# A nanobody against a putative Se/S carrier protein

The starting design is a nanobody (VHH) that sits across helix, strand and loop residues of its target, a putative Se/S carrier protein-like domain-containing protein from Eubacteriales. All structures and binding effects described here are computed, and none is measured in a laboratory.

Target sequence: MKNYILFPSYNEGLRLSSLLNEEGIKHTIAPTPRQLSTCCGMSIIYKDEDEDKIKKIVEDYKIGVIGFYTV

Starting nanobody: QVQLQESGGGSVQAGGSLRLSCVASGSTDGILFTDWYRQAPGKQRELVAGILSNGETEYGDFVKGRFTISRDNAKNTVYLQMDSLKPEDTAVYYCAAYVLDDETSGAFYWGHGTQVTVSS

This is the structural model for those sequences.
Amino acid sequence: MKNYILFPSYNEGLRLSSLLNEEGIKHTIAPTPRQLSTCCGMSIIYKDEDEDKIKKIVEDYKIGVIGFYTV
Amino acid sequence: QVQLQESGGGSVQAGGSLRLSCVASGSTDGILFTDWYRQAPGKQRELVAGILSNGETEYGDFVKGRFTISRDNAKNTVYLQMDSLKPEDTAVYYCAAYVLDDETSGAFYWGHGTQVTVSS
């Protein structure tokens, strides 16, 4: 099981990745899983323990996300 | 390991065009996407354009249709066609590729940059 963040665009994914790097939050940019392929081809994989921090960053910086998914 | 080499920079008059090339070598099959960034003196580095391995593209807001990113898979080369150049486009342009080495680990690899100078 992996945790994914999906984005409406490539640029929103890069924006979040940059902020996560600044905050020292480990993440990986990855191809969007085929089961979730209703959006752009870029996603972010993150750790369960960081989810609340990431959601706060998304809210504070108004990052466009489709959602958070575990598959 | 991936190495990136930029070329095509130079000096042009405003309104002119340049085509930048970024040639990738090494273990290139893991590249998820390739970006062009630029940095002018005293400014933060900013995204110019990016292209995913699936062909999706994205551009920085300042581009406004003036630049086009493309890829030639046979040559492991990503191009940036820059048209209608303005003095504010003067910067060092960097190629960067994001490479996955496993499902939880990836990294950017950067070229050395190529200077673009646009005079009025």

Numbering is sequential along each chain, not an antibody scheme. In the binder's CDR1, Leu32 lies along target strand residues Ile29, Ala30 and Pro31. Binder Phe33 fits among target Tyr10, Leu14, Ile29 and Met42, while binder Asp35 hydrogen-bonds to Tyr10 and framework Leu47 meets Leu14.

From CDR2, Leu52 and Glu56 cover target Cys40 to Met42, and Glu58 rests against the helix at Tyr10 and Asn11. From CDR3, Tyr98, Leu100 and Thr104 engage the target strand, and Glu103 forms a salt bridge with target Lys2.

Every replacement is in the binder. Each mutant is built from and compared with the current lead, initially the starting design.

## The rim in CDR3 and CDR2

Q: What does p.Thr104Gln do in CDR3?

A: It ranks about the same and is not kept. Threonine and glutamine both hydrogen-bond to target Thr28 through their own backbone, which probably explains why the side chain matters little here.

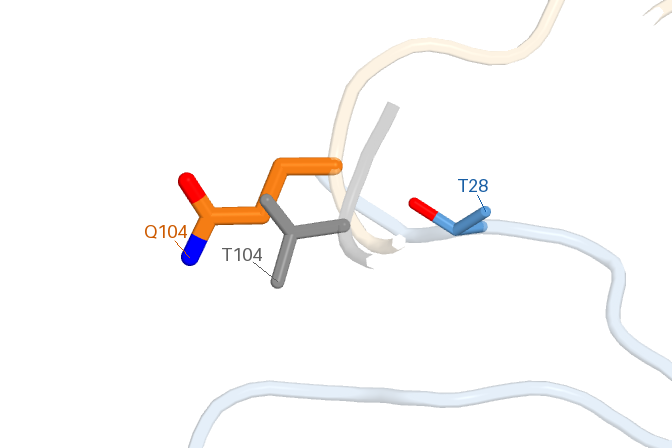
p.Thr104Gln beside target Thr28, with the old side chain gray, the new one orange and the target blue. These views use one predicted model apiece and draw its polar contacts as dashes; the description keeps to bonds found in a majority of the models.

Q: How does p.Tyr59Phe in CDR2 fare?

A: Predicted binding is essentially unchanged, and the current lead stays. Neither ring makes a steady target contact, so the deleted hydroxyl appears to contribute little in this setting.

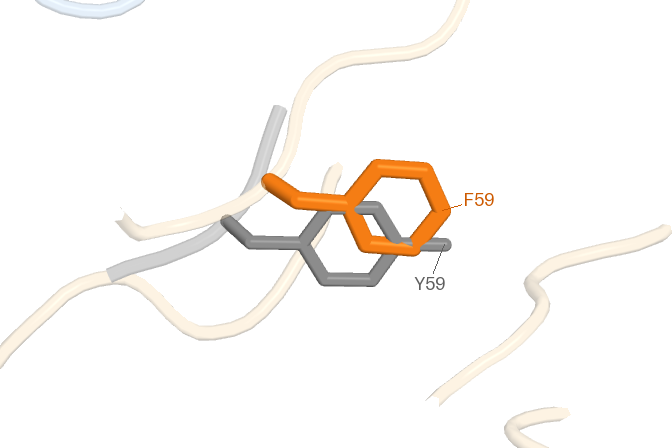
p.Tyr59Phe, with no target residue near enough to draw.

## The hydrophobic center and its neighbors

Q: What follows from p.Phe33Asp in CDR1?

A: It is predicted to impair binding greatly, and Phe33 stays. The phenyl ring bridges target Tyr10 and Leu14 on the helix and Ile29 and Met42 on strands. With aspartate, the binder cannot be placed reliably. A short, charged side chain would probably leave this greasy space underfilled and shed its water without gaining a compensating partner.

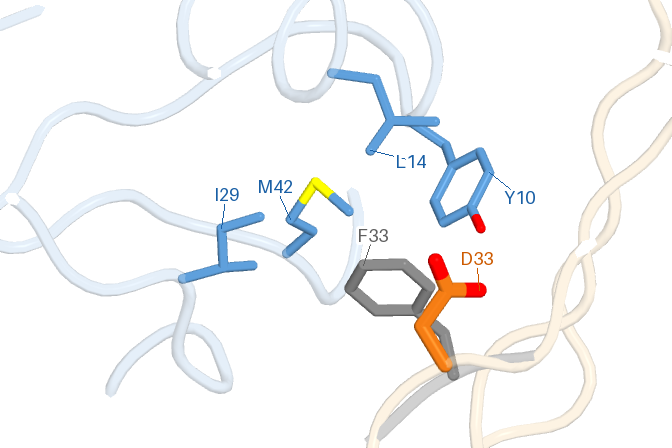
p.Phe33Asp laid onto the earlier pose, among target Tyr10, Leu14, Ile29 and Met42.

Q: What is the effect of p.Gly106Val in CDR3?

A: The mutant ranks far worse and is dropped. Gly106 only grazes target Thr28, so lost contact hardly explains why the mutant lacks a dependable pose. Glycine fits tight spaces and allows unusual backbone angles, and branched valine may crowd or distort the loop.

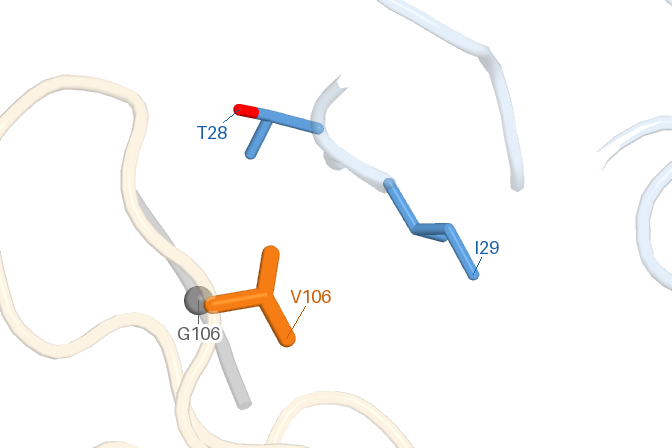
p.Gly106Val laid onto the earlier pose, near target Thr28 and Ile29.

Q: How do p.Phe33Trp, p.Leu52Phe and p.Tyr98Phe perform together?

A: They rank far worse, leaving the current lead in place. Binder Phe33 and Leu52 both press against target Tyr10 and Met42, so enlarging both may overfill a shared space. Phenylalanine at 98 also lacks the hydroxyl that bonds to the backbone of target Ile29. No reliable pose emerges, and these possible causes cannot be separated.

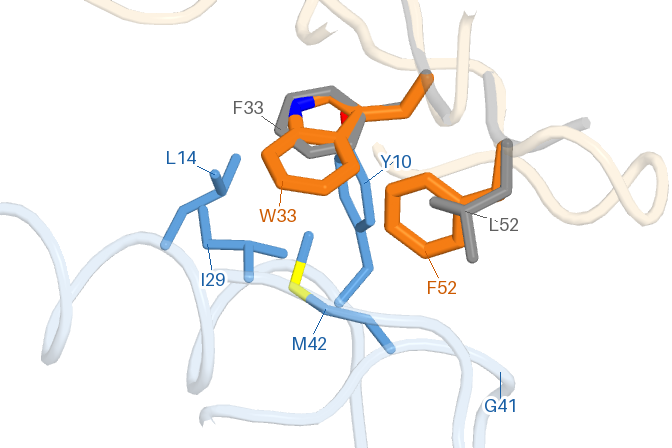
p.Phe33Trp and p.Leu52Phe overlaid on the earlier pose, with target Tyr10, Leu14, Ile29, Gly41 and Met42.

Q: What about p.Phe33Asp, p.Leu52Val, p.Glu56Asp and p.Ser105Arg?

A: This set is predicted to impair binding severely and is discarded. Its placement is uncertain, and Asp33, already damaging alone, could suffice to explain that. Shortening binder Leu52 might also loosen its fit against target Tyr10, Gly41 and Met42, while Asp56 might not reach the Gly41 backbone as glutamate does. Binder Ser105 only brushes target Thr28 beforehand.

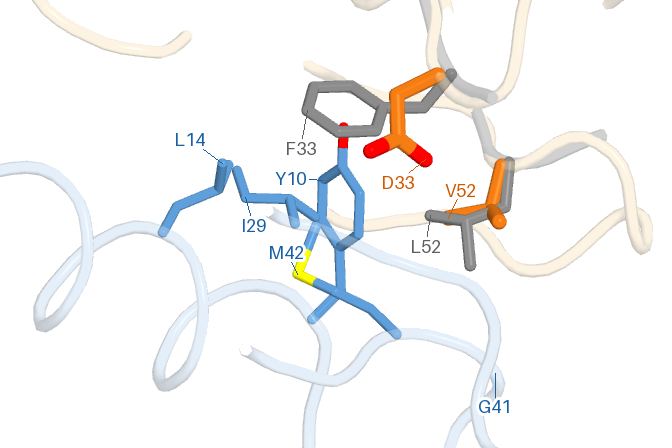
p.Phe33Asp and p.Leu52Val overlaid on the earlier pose, with target Tyr10, Leu14, Ile29, Gly41 and Met42.

Q: Where does a mutant with p.Thr34Met, p.Leu52Ala, p.Asn54Asp and p.Asp101Tyr rank?

A: It ranks far worse and is not kept. Of the four original residues, only Leu52 has substantial contact, with target Tyr10, Gly41 and Met42. Trimming that nonpolar surface to a methyl group is a plausible cause, but the replacement is not isolated and the mutant has no trustworthy pose.

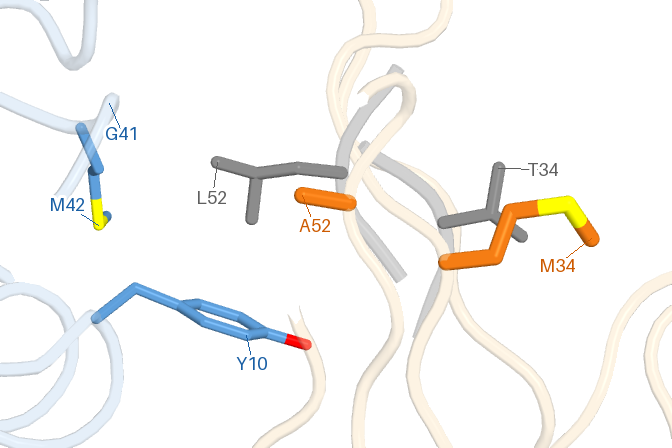
p.Leu52Ala and p.Thr34Met, with target Tyr10, Gly41 and Met42.

## Along the target strand and beside it

Q: What comes of p.Leu32Phe, p.Asp101Tyr and p.Thr104Gln?

A: The trio is predicted to improve binding, and this mutant becomes the current lead. Like leucine, binder Phe32 covers target Ile29, Ala30 and Pro31, and binder Leu100 now reaches Ala30 too. Position 101 still has no steady contact, and Gln104 keeps the backbone bond to target Thr28. A broader ring may suit this nonpolar stretch, although the gain belongs to the set.

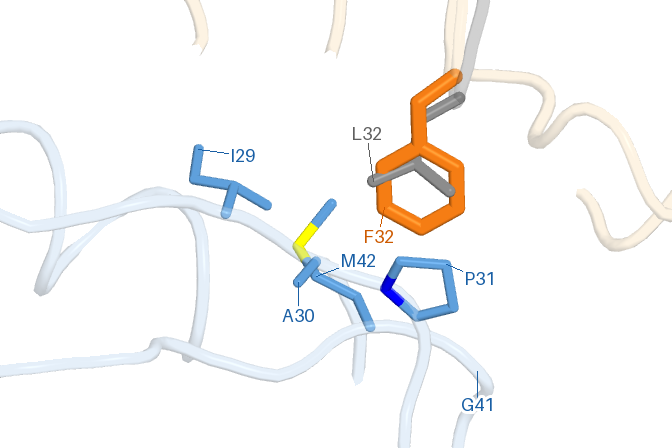
p.Leu32Phe, with target Ile29, Ala30, Pro31, Gly41 and Met42.

Q: What does p.Ser105Thr do in CDR3?

A: It ranks far worse, so serine stays. In the current lead, the Ser105 backbone hydrogen-bonds to target Thr28, whereas threonine holds no steady contact and the pose shifts. Binder Phe33 loses target Ile29 and Met42, and binder Tyr98 loses its bond to the Ile29 backbone. New contacts from binder Phe32, Tyr98 and Leu100 apparently do not compensate. The added methyl may disturb how the loop lies along the strand.

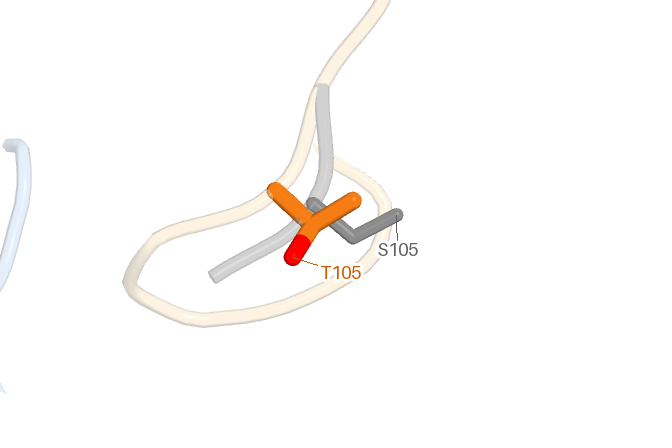
p.Ser105Thr with the old binder laid onto the new pose and no target residue near enough to draw.

Q: How do p.Phe33Tyr, p.Ile51Arg, p.Leu52Asn and p.Gly106Leu fare?

A: They are predicted to impair binding sharply, and none is carried forward. No convincing pose is found. Tyr33 and Asn52 would bring polar groups to the contacts around target Tyr10 and Met42, and Arg51 adds charge where isoleucine just skims Tyr10. Leu106 also removes the glycine whose replacement by valine is costly alone. Any of these could contribute.

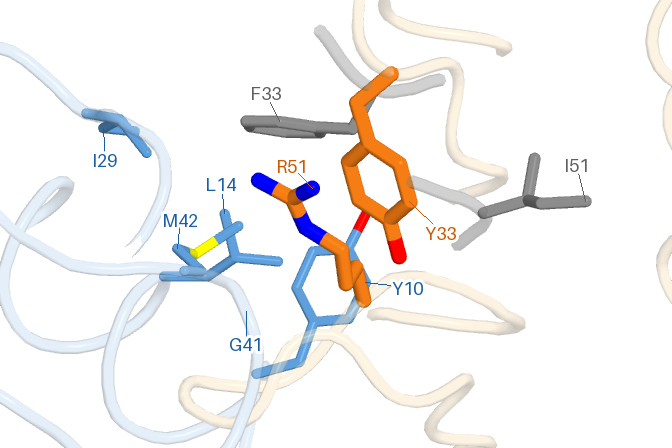
p.Phe33Tyr and p.Ile51Arg laid onto the earlier pose, with target Tyr10, Leu14, Ile29, Gly41 and Met42.

Q: What happens with p.Phe32Tyr, p.Phe33Tyr and p.Leu100Met?

A: The mutant ranks far worse and is set aside. Binder Phe32 and Leu100 share target Ala30 and Pro31, next to the patch under binder Phe33. The mutant's contacts cannot be assigned confidently, but burying hydroxyls without partners may be costly. Both Tyr33 mutants fare badly, though neither tests it alone.

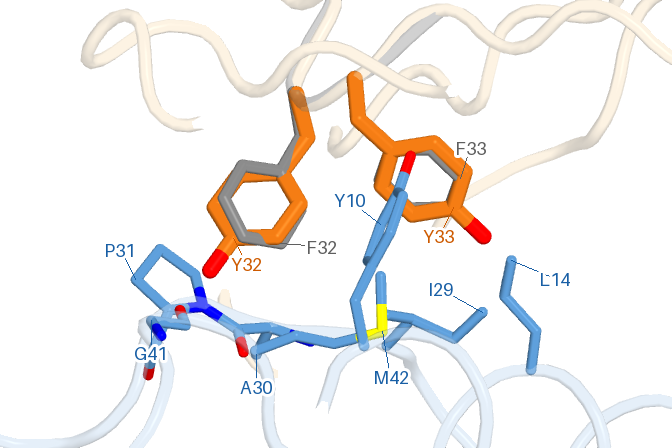
p.Phe33Tyr and p.Phe32Tyr laid onto the earlier pose, with target residues including Tyr10, Leu14, Ile29, Pro31 and Met42.

## Around the target helix and out to Lys2

Q: What is the result of p.Thr34Ala, p.Glu58Tyr and p.Tyr59Asn?

A: Together they are predicted to impair binding heavily, so the current lead stands. Beforehand, binder Glu58 leans on target Tyr10, while Thr34 and Tyr59 lightly touch target Tyr10 and Asn11, respectively. A bulky ring at 58 may crowd the helix, or the smaller residues at 34 and 59 may weaken the binder's own packing. Without a reliable pose, both remain guesses.

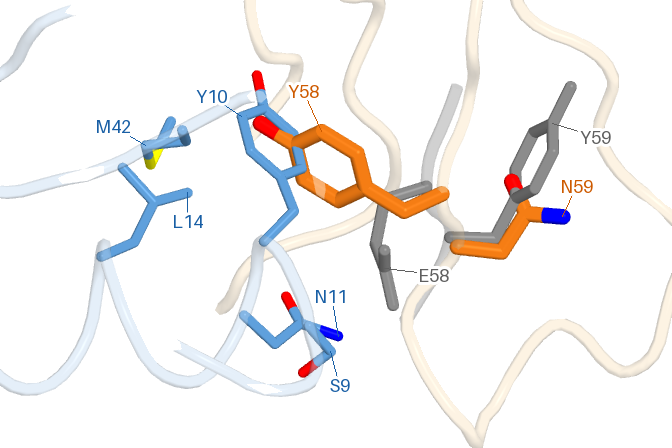
p.Glu58Tyr and p.Tyr59Asn laid onto the earlier pose, with target Ser9, Tyr10, Asn11, Leu14 and Met42.

Q: What is the result of p.Asp29Ser, p.Glu58Ala, p.Tyr59Phe and p.Ala107Ser?

A: This mutant ranks better and becomes the current lead. Binder Ala58 touches target Asn11 as well as Tyr10, and the Phe59 backbone now hydrogen-bonds to Asn11. Binder Glu56 gains contact with Tyr10 and a bond to its backbone. Binder positions 29 and 107 remain without steady contact.

Elsewhere, binder Glu103 loses its salt bridge to target Lys2, which binder Gln104 now touches, and binder Leu100 leaves target Ala30. Since p.Tyr59Phe alone is neutral in the starting design, the small Ala58 may be what lets CDR2 settle against the helix, but no mutant isolates it.

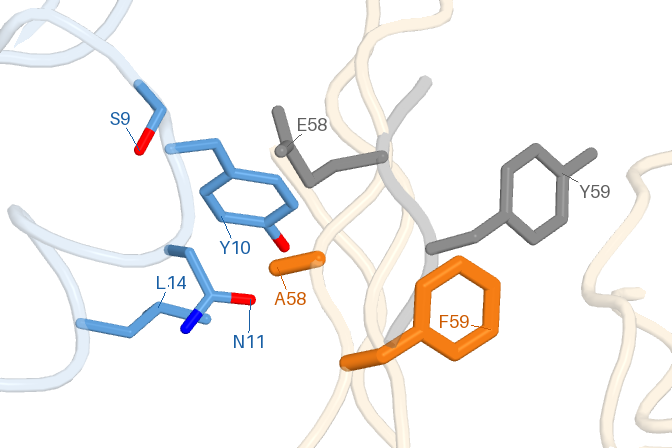
p.Glu58Ala and p.Tyr59Phe, with target Ser9, Tyr10, Asn11 and Leu14.

Q: How does p.Thr34Val in CDR1 fare?

A: It is predicted to improve binding and joins the current lead. Both residues merely graze target Tyr10, and binder Glu56 loses its bond to the Tyr10 backbone, so the contacts do not explain the gain. Valine keeps threonine's branched shape with a methyl in place of the hydroxyl, which may better support neighboring Phe33 and Asp35.

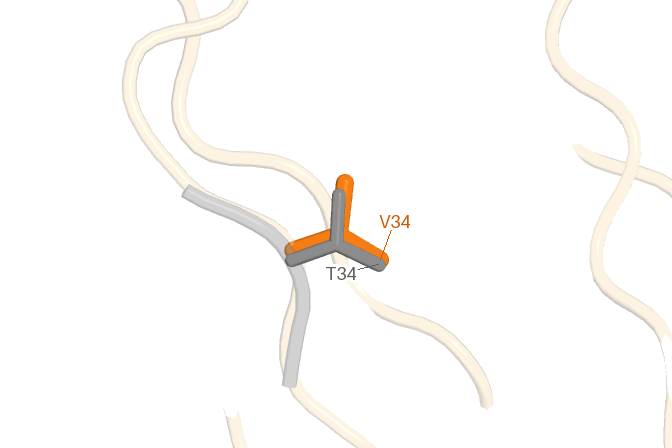
p.Thr34Val, with no target residue near enough to draw.

Q: What does p.Ile51Leu do in CDR2?

A: It ranks level with the current lead, which keeps isoleucine. Either isomer makes only marginal contact with target Tyr10. Binder Glu56 slips off Tyr10 at no evident cost, suggesting that this contact is minor.

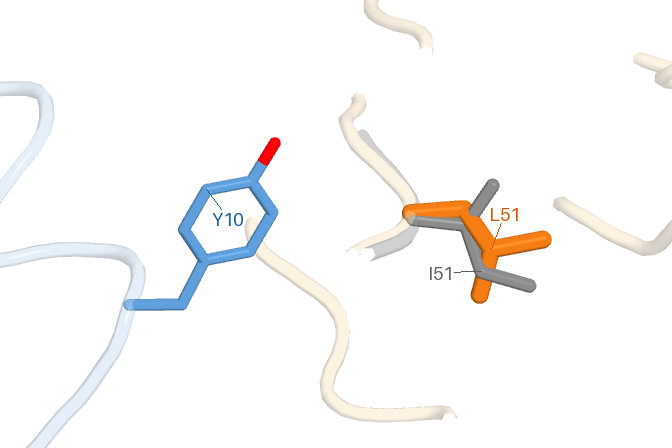
p.Ile51Leu beside target Tyr10.

Q: What follows from p.Val34Thr, p.Ala58Glu, p.Phe59Tyr and p.Gln104Thr?

A: Restoring these four starting residues ranks worse, and the current lead stays. Binder position 59 loses its backbone bond to target Asn11, though Glu58 still meets Tyr10 and Asn11. Binder Thr104 gives up glutamine's contact with target Ile45 and regains the backbone bond to Thr28. The salt bridge from binder Glu103 to target Lys2 returns without rescuing the mutant. Losing Val34 probably contributes, given its effect alone.

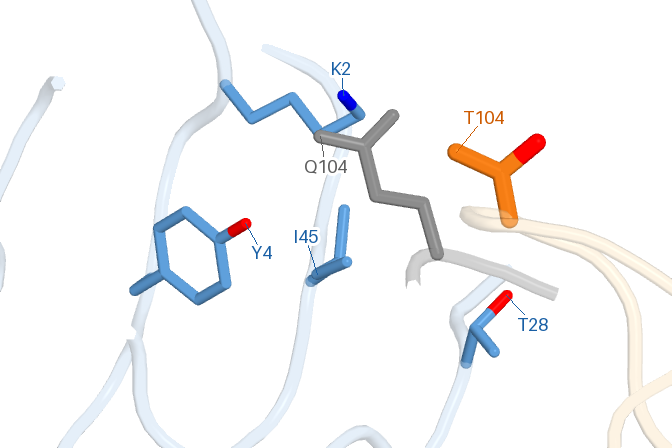
p.Gln104Thr, with target Lys2, Tyr4, Thr28 and Ile45.

## The whole interface

The best design carries p.Asp29Ser, p.Leu32Phe, p.Thr34Val, p.Glu58Ala, p.Tyr59Phe, p.Asp101Tyr, p.Thr104Gln and p.Ala107Ser. It ranks far better than the start, and its interface is predicted with confidence.

Final nanobody: QVQLQESGGGSVQAGGSLRLSCVASGSTSGIFFVDWYRQAPGKQRELVAGILSNGETAFGDFVKGRFTISRDNAKNTVYLQMDSLKPEDTAVYYCAAYVLYDEQSGSFYWGHGTQVTVSS

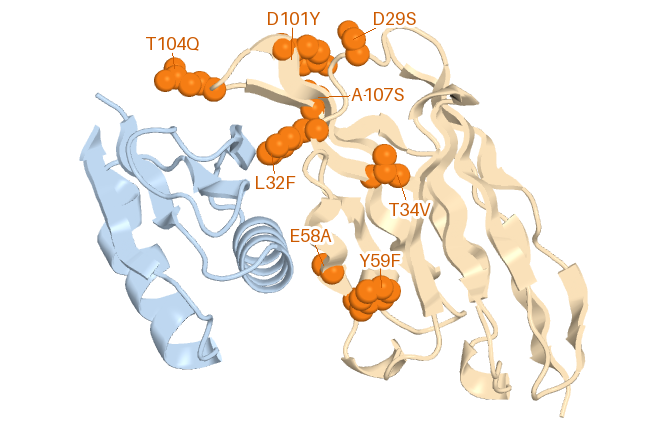
The final complex, with the target pale blue, the binder pale orange and side chains that differ from the start as orange spheres.

The predictions favor a nonpolar cover over target Tyr10, Leu14, Ile29 to Pro31 and Met42. Binder Phe32, Phe33 and Leu52 form its center, with Leu47, Leu100 and Phe108 around them. Hydrogen bonds border it, from binder to target: Asp35 to Tyr10, Glu56 to the Gly41 backbone, Tyr98 to the Ile29 backbone, and the Phe59 backbone to Asn11.

Single replacements support binder Phe33, Val34, Ser105 and Gly106. Aromatic Phe32, small Ala58 and Gln104, which reaches target Lys2 and Ile45, are favored only as parts of combinations. The salt bridge to Lys2 appears dispensable.

The predictions disfavor aspartate at binder position 33 and branched side chains at 105 or 106. Less certainly, because the evidence comes from combined replacements, they also disfavor hydroxyls on the rings at 32 and 33, tryptophan at 33, a resized or polar residue at 52, and a bulky ring at 58.